The target is the addiction module antidote protein of the HigA family, from Pseudomonadota.

Target sequence: MPTTSKSPTITKETTTTASTLLPPVHPGEILREEFMLPLALSSNALARAIGVTPARVNDIANEKRGITADTALRLARYFGTTADVWINLQKRFELETARRELGDALARIHPRAA

Starting nanobody, numbered sequentially along the chain like the target: QVQLQESGGGLVQAGGSLRLSCAVSGSFRSILFIGWYRQAPGKQREFVASILSEGITNYRDSVKGRFTISRDNAKNTVYLQMNSLKPEDTAVYYCNALVRGASYPSYWDLYWGQGTQVTVSS

Structure prediction before any mutation:
């Protein structure tokens, strides 16, 4: 029970437990809850700041649209991080979503080295 | 490497209090934010509270006035004081943190803890 989380880039705390027990984390949840709301940024204000449409920002923040490399670079520039924050969140979301949709199909594939 | 450890969960009667802790350990340069999320069985994960490096806090509306997030920078630990607990606060609580690694080149990444169970009985 102690180690249930997965970290994709830095740690060996990658476990099947945290990633498989929690619903996939959409990058929009992190953008909305940890960036936009604390900094009082509306979708319109953020869209103006990074040069995209307000609809794109709103859809991402409502978890209806993913973050492309283009958007990741723009967000990183604005918030003062690197784009890997958003790329890693997006790819983790895609992998976790696909893994859960594939279910037993993956188990029927036998590893070549085995 | 960076690890997050939650503690302080448990069973409490409605109206009671608990204090959760989230300790960030390992080799890192800085932390941009630490936040708390929760998930009850059969429900979607929801944001609870966060604190940014400059001290700005944010709360889910349903916990405002009952929960307080604070930090101890000397210990790289964030606390969630939960007062006036209700049965609907029952969930596994997870902390996360956006952390910049200590090594060059340093990268930002989001880390999650393993979760701590909070159960509020009526």
């Amino acid at each position: 029970m102690p180690t249930t989380s997965k970290s994709p880039t830095i740690t060996k705390e990658t476990t099947t437990t945290a990633s498989t027990l929690l619903p996939p984390v959409h990058p929009g949840e992190i953008l909305r809850e940890e960036f936009m709301l604390p900094l009082a940024l509306s979708s319109n204000a953020l869209a103006r700041a990074i040069g995209v449409t307000p609809a794109r920002v709103n859809d991402i923040a409502n978890e209806k649209r993913g973050i492309t490399a283009d958007t990741a670079l723009r967000l990183a520039r604005y918030f003062g991080t690197t784009a890997d924050v958003w790329i890693n969140l997006q790819k983790r979301f895609e992998l976790e979503t696909a893994r859960r949709e594939l279910g037993d199909a993956l188990a029927r594939i036998h590893p070549r080295a085995a | 490497q960076v690890q997050l450890q939650e503690s302080g969960g448990g069973l409490v009667q409605a109206g009671g209090s608990l204090r959760l802790s989230c300790a960030v350990s390992g080799s890192f340069r800085s932390i941009l934010f630490i936040g708390w999320y929760r998930q009850a069985p059969g429900k979607q994960r929801e944001f609870v509270a966060s604190i940014l490096s400059e001290g700005i806090t944010n709360y889910r509306d349903s916990v405002k006035g009952r929960f307080t997030i604070s930090r101890d920078n000397a210990k790289n630990t964030v606390y969630l004081q939960m007062n006036s607990l209700k049965p609907e606060d029952t969930a596994v609580y997870y902390c996360n943190a956006l952390v910049r690694g200590a090594s060059y080149p340093s990268y930002w990444d989001l880390y999650w803890g393993q979760g701590t169970q909070v159960t509020v009985s009526s």

Every structure and effect described here is a computed prediction, and none rests on a binding measurement.

## Mutant 1: I34Y and I56P

With I34Y in CDR1 and I56P in CDR2, the binder outperforms the starting design in silico. Ile34 has no steady target contact, and the larger tyrosine only grazes the target's Glu34. Pro56 rests against the target's Pro38, as isoleucine did, and may also stiffen the loop.

The pose shifts. The binder's Ser50 trades its hydrogen bond to the target's Glu34 for one to the backbone of neighbouring Glu33. The binder's Asn58 also bonds to Glu33, and its Arg45 settles against the target's Pro23. The benefit may come from this reseating, but neither replacement can be credited alone. Both are carried forward.

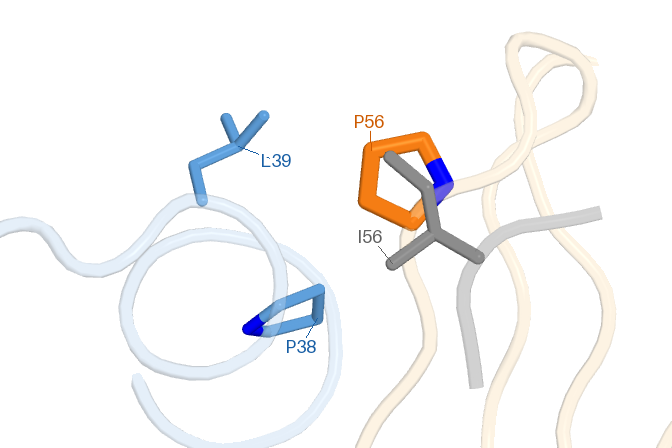
I56P beside the target's Pro38 and Leu39, with the old side chain gray, the new one orange and target residues blue. In every panel, a dashed line is a polar contact in that particular model; the description keeps to bonds found in a majority of the models.

## Mutant 2: F33L, S50K, P56R and Y107Q

Together, F33L, S50K, P56R and Y107Q are expected to reduce affinity sharply. In the best design so far, Phe33 of CDR1 lies against the target's Glu34 and Phe35. In CDR2, Ser50 sits by the target's Glu33 and Glu34, and Pro56 meets its Pro38. Tyr107 of CDR3 touches the target's Asp84.

The mutant has no reliable pose, so its contacts are unknown. Lysine might seem suited to the glutamates, but it needs far more room than serine, and the other replacements all remove rings from the interface. Any of them could be responsible.

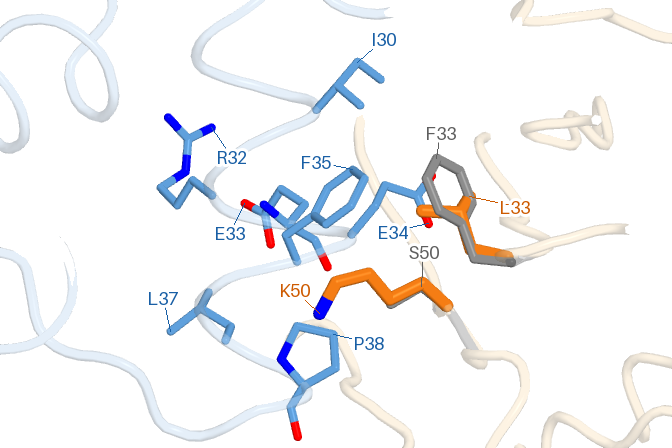
S50K and F33L laid onto the earlier pose, near the target's Glu33, Glu34, Phe35 and Pro38.

## Mutant 3: L52Y

The single CDR2 replacement L52Y underperforms in silico by a wide margin. Leu52 makes nonpolar contact with the target's Pro38 and Leu39. Tyrosine keeps both, reaches the target's Glu34 and hydrogen-bonds to its backbone. The pose moves, bringing the binder's Gln39 against the target's Pro23.

These added contacts do not explain the decline, and they show that a richer interface need not fare better. Leu52 stays for this round.

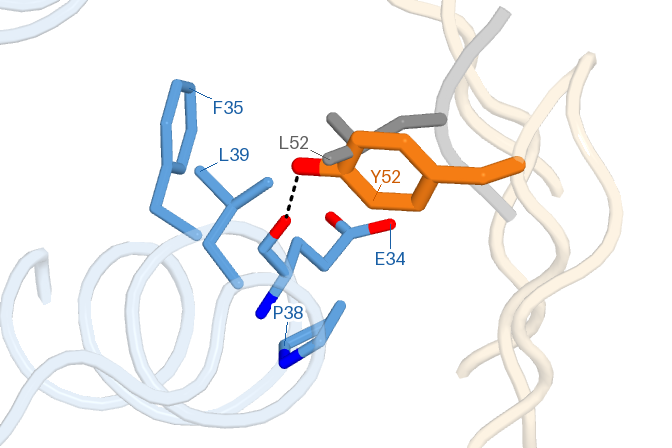
L52Y among the target's Glu34, Phe35, Pro38 and Leu39.

## Mutant 4: N58Y and W108G

Pairing N58Y in CDR2 with W108G in CDR3 is expected to reduce affinity greatly. Asn58 hydrogen-bonds to the side chain and backbone of the target's Glu33 and touches its Leu37 and Pro38. Trp108 covers the target's Thr81, Thr82 and Val85, while its backbone bonds to Thr82 and Asp84.

No dependable pose emerges. Tyrosine may be too bulky at 58, or glycine may leave the threonines uncovered and loosen CDR3. The two effects cannot be separated.

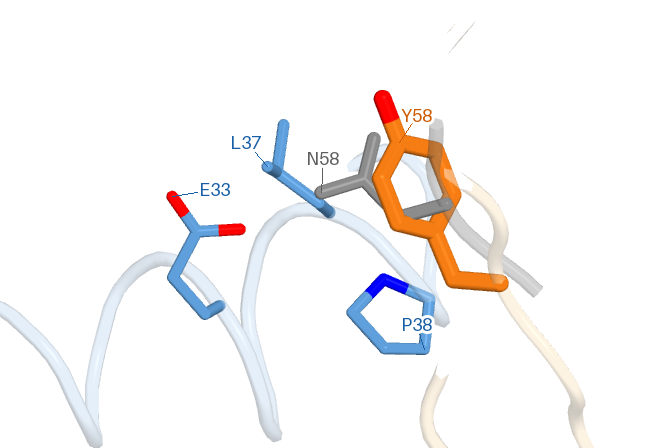
N58Y next to the target's Glu33, Leu37 and Pro38.

## Mutant 5: S50E and Y111F

The mutant carrying S50E and Y111F underperforms heavily in silico, and its placement on the target is uncertain. Tyr111 of CDR3 has no steady target contact in the best design so far, and phenylalanine removes only its hydroxyl.

S50E is the likelier cause, although it is not tested alone. It puts a negative charge where serine nestles against the target's Glu33 and Glu34. Since the mutant with lysine here also fares badly, size may matter as well as charge.

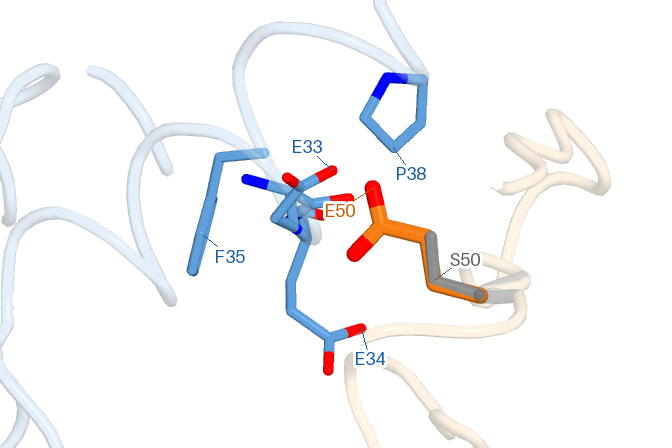
S50E laid onto the earlier pose, with the target's Glu33, Glu34, Phe35 and Pro38.

## Mutant 6: Y34A, Y104D, P105G and D109P

Combining Y34A in CDR1 with Y104D, P105G and D109P in CDR3 is expected to reduce affinity substantially. Ala34 brushes the target's Glu34 much as tyrosine did, and positions 104 and 105 make no lasting contact before or after.

The clearest change is at 109, where proline gives up the salt bridge from aspartate to the target's Arg92. The pose also shifts, separating the binder's Tyr107 from the target's Asp84 and its Leu110 from the target's Ile30. Removing one proline and adding another plausibly reshapes CDR3, but the blame cannot be assigned to one replacement.

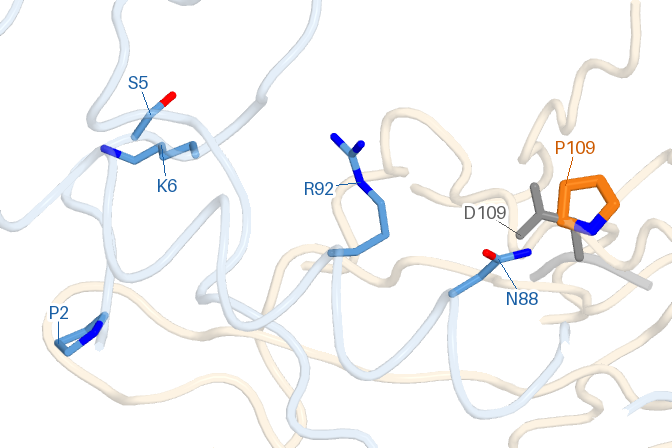
D109P with the target's Lys6, Asn88 and Arg92 nearby.

## Mutant 7: D109M

On its own, D109M underperforms the best design so far in silico. Uncharged methionine cannot form the salt bridge to the target's Arg92 and makes only glancing contact with its Asn88. No other contact changes, so the comparison suggests that this charge pair contributes to predicted affinity. Asp109 is retained.

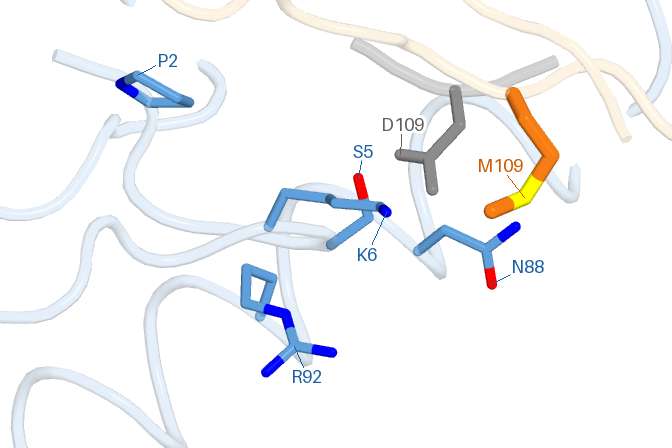
D109M near the target's Lys6, Asn88 and Arg92.

## Mutant 8: Y34L, N96V, Y107Q and Y111P

Y34L in CDR1, together with N96V, Y107Q and Y111P in CDR3, is expected to reduce affinity severely. Of the original residues, Tyr34 hardly meets the target, Tyr111 has no steady contact, and Tyr107 leans on the target's Asp84. Asn96 hydrogen-bonds to the target's Glu34, which a valine side chain cannot do.

Loss of that bond or a backbone distortion from proline could contribute. With no trustworthy pose, both remain conjectures.

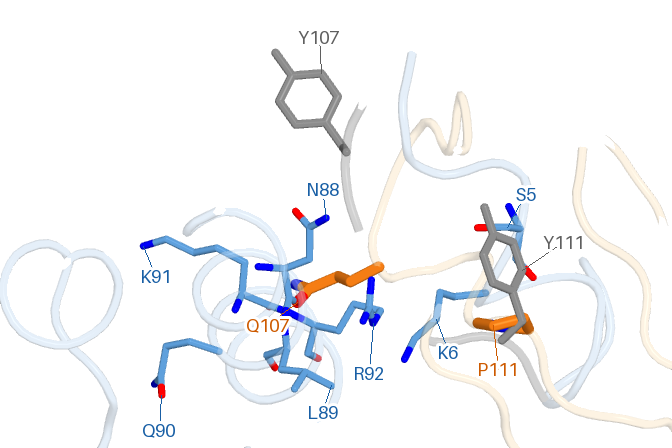
Y107Q and Y111P laid onto the earlier pose, near the target's Lys6, Asn88, Leu89 and Arg92.

## Mutant 9: F33Y and N96K

The pair F33Y and N96K underperforms markedly in silico and cannot be placed with confidence. The binder's Phe33 and Asn96 both meet the target's Glu34, and Phe33 also lies against its Phe35. Tyrosine adds a hydroxyl beside that nonpolar ring, while lysine replaces a short neutral amide with a long charged chain. One inference is that the space around Glu34 is too tight for one or both, even when the charge is complementary.

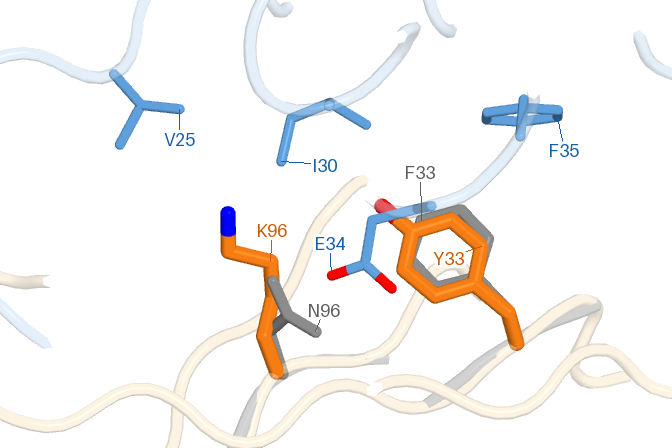
F33Y and N96K laid onto the earlier pose, beside the target's Val25, Ile30, Glu34 and Phe35.

## Mutant 10: L32P, L98I, D109N and L110I

The set L32P, L98I, D109N and L110I is expected to reduce affinity by a large amount. The binder's leucines cover a nonpolar patch of the target: Leu32 of CDR1 meets Phe35, while in CDR3 Leu98 meets Val85 and Leu110 meets Ile30 and Leu89.

Isoleucine is similarly hydrophobic but branches closer to the backbone, and proline restricts the backbone itself. Asn109 lacks the charge that pairs with the target's Arg92. The pose is unresolved, so altered shape and lost charge are both possible causes.

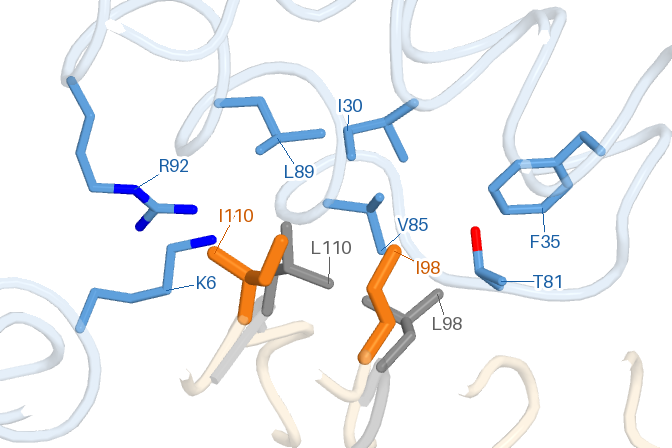
L110I and L98I laid onto the earlier pose, facing the target's Ile30, Phe35, Val85 and Leu89.

## Mutant 11: L52Q, D109L, L110F and Y111F

With L52Q, D109L, L110F and Y111F, the binder underperforms badly in silico, and no firm pose is found. Glutamine brings a polar group to where Leu52 meets the target's Pro38 and Leu39. Leu109 cannot pair with the target's Arg92, and Phe110 may crowd its Ile30 and Leu89. Position 111 has no steady contact to lose. Added hydrophobicity in CDR3 does not make up for whatever this combination disrupts.

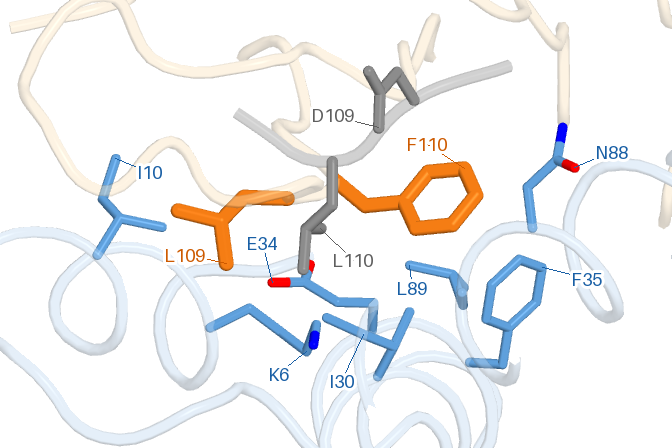
L110F and D109L near the target's Ile30, Phe35, Asn88 and Leu89.

## Mutant 12: Y104D

Y104D alone is expected to reduce affinity strongly. Neither tyrosine nor aspartate at this CDR3 position has a steady contact with the target. The only visible loss is nearby, where the binder's Tyr107 leaves the target's Asp84. An indirect effect on the loop is possible, but the contacts do not account for so large a drop.

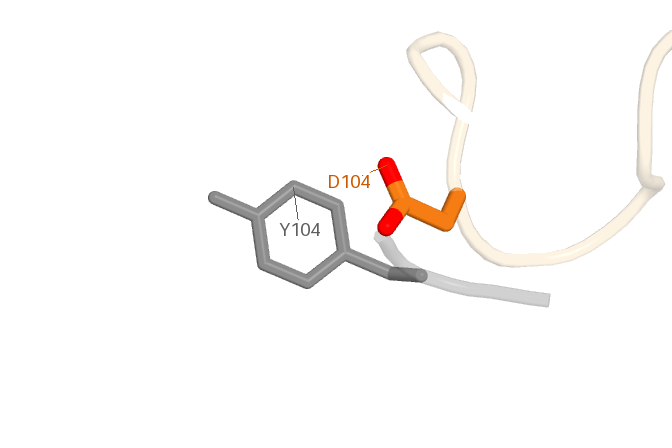
Y104D with the old binder laid onto the new pose and no target residue close enough to draw.

## Mutant 13: L52Y, N58A, Y104D and W108Q

The combination of L52Y, N58A, Y104D and W108Q outperforms the best design so far in silico. Tyr52 hydrogen-bonds to the backbone of the target's Glu34 and keeps contact with Pro38, though not Leu39. Ala58 gives up the bonds to the target's Glu33 but still touches Leu37 and Pro38. Gln108 stays on the target's Thr81 and Thr82 and bonds to the Thr82 backbone, without tryptophan's contacts to Asp84 and Val85. Asp104 makes no steady contact.

As the pose shifts, the binder's Phe47 gains the target's Leu37. The binder's Leu32 leaves the target's Phe35, Arg45 no longer rests on the target's Pro23, and Ser50 loses its bond to the target's Glu33.

L52Y and Y104D each fare poorly alone, so their effects depend on context. Smaller residues at 58 and 108 may allow a seating that accommodates them. All four are carried forward.

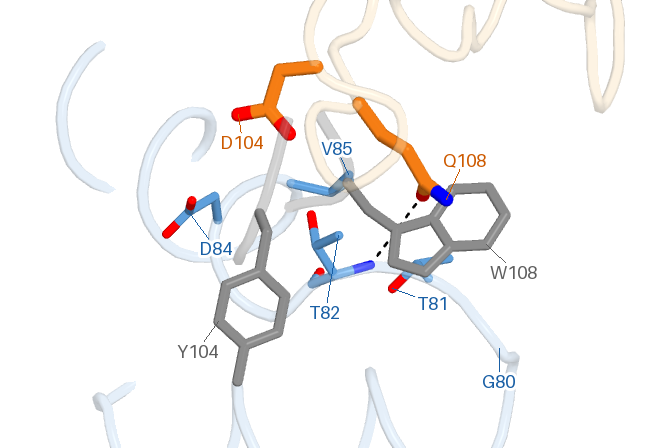
W108Q and Y104D, with the target's Thr81, Thr82, Asp84 and Val85.

## Mutant 14: T57S

The CDR2 replacement T57S is expected to enhance affinity. Neither threonine nor serine touches the target steadily, and although the pose shifts, the contacts offer no explanation. Removing a methyl group might help the binder's flanking Pro56 and Ala58 settle around the target's Pro38. Ser57 joins the best design so far.

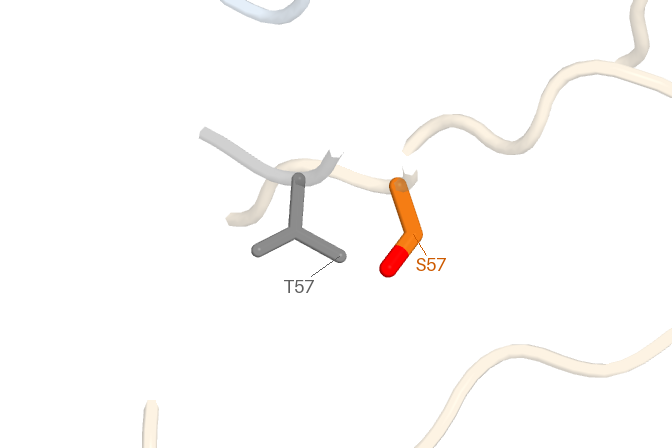
T57S, with no target residue near enough to be drawn.

## Mutant 15: N96E

N96E underperforms by a long way in silico. Asn96 can donate a hydrogen bond to the target's Glu34, whereas glutamate puts a like charge beside it. Elsewhere, the binder's Leu110 gains the target's Leu89, and its Trp112 loses the target's Ile30.

Repulsion in place of a hydrogen bond is the likely cause. The mutants containing valine or lysine here also fare poorly, which is consistent with a preference for a compact, neutral donor.

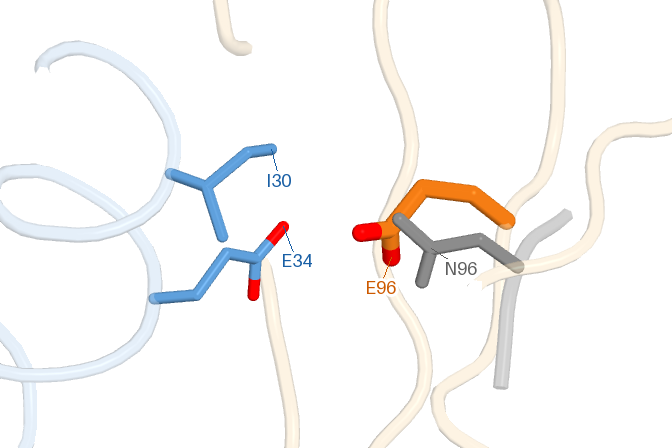
N96E beside the target's Ile30 and Glu34.

## Mutant 16: Y52L, A58N, Q108W and D109P

Making Y52L, A58N, Q108W and D109P together is expected to reduce affinity steeply. The first three restore starting residues, but not all their former contacts. Leu52 touches only the target's Leu39, and Asn58 meets Leu37 and Pro38 without bonding to Glu33. Trp108 bonds to the target's Thr82 and covers Val85. Pro109 again forfeits the salt bridge to the target's Arg92.

In the shifted pose, the binder's Leu32, Phe33 and Ser50 gain contacts with the target's Phe35, Ile30 and Glu33, respectively. In the framework, Tyr37 loses its packing on the target's Glu34, and Arg45 loses the target's Pro24 and Val25. The missing salt bridge probably contributes, but the reversions may matter too.

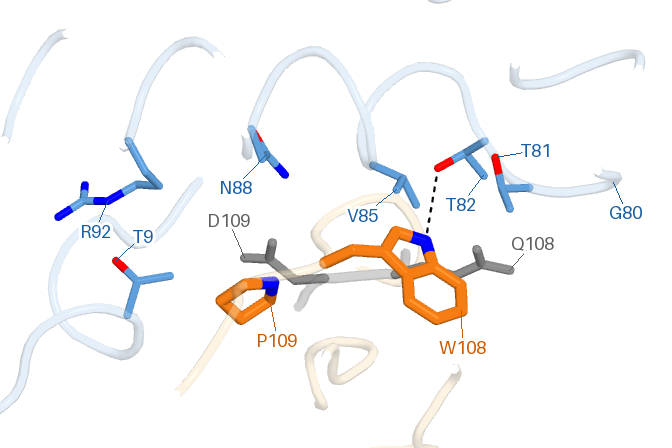
Q108W and D109P near the target's Thr81, Thr82, Val85 and Arg92.

## The best design and what the target wants

Mutant 14 is the best overall. It carries I34Y, L52Y, I56P, T57S, N58A, Y104D and W108Q, has a confidently predicted interface, and far outperforms the starting design in silico.

Final sequence: QVQLQESGGGLVQAGGSLRLSCAVSGSFRSILFYGWYRQAPGKQREFVASIYSEGPSAYRDSVKGRFTISRDNAKNTVYLQMNSLKPEDTAVYYCNALVRGASDPSYQDLYWGQGTQVTVSS

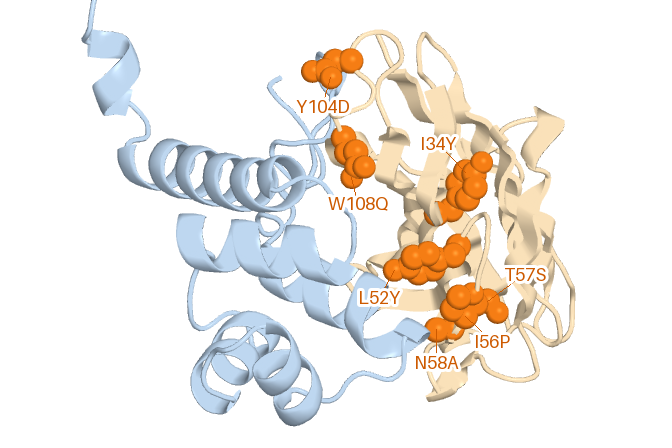
The whole final complex, with the target pale blue, the binder pale orange and side chains that differ from the start as orange spheres.

The predictions favor neutral hydrogen-bond donors around the target's Glu34, supplied by the binder's Asn96 and Tyr37, with Tyr52 reaching its backbone. They also favor an acid at binder position 109, opposite the target's Arg92. Every mutant lacking that aspartate underperforms, although only D109M tests it alone.

The nonpolar surface is best served by the residues already there: the binder's Phe33 on the target's Phe35, Leu98 on Val85, and Leu110 and Trp112 on Ile30. Around the target's Leu37, Pro38 and Leu39, the favored arrangement is the binder's Phe47, Tyr52, Pro56 and Ala58, with serine at 57. Polar Gln108 suits the target's Thr81 and Thr82 in this setting.

The framework carries part of the modelled interface. The binder's Arg45 forms a salt bridge with the target's Glu29 and bonds to the backbone of Pro23 and Pro24, while its Gln39 and Tyr94 meet the target's Leu22. These positions are never varied, so their importance is untested.

The predictions argue against an acid at binder position 96 and against losing the charge at 109. More tentatively, they disfavor long charged side chains at 50, bulk at 58, and new glycines or prolines in CDR3. They support Tyr52 and Asp104 only in the company of Ala58 and Gln108, so these replacements are best treated as a set.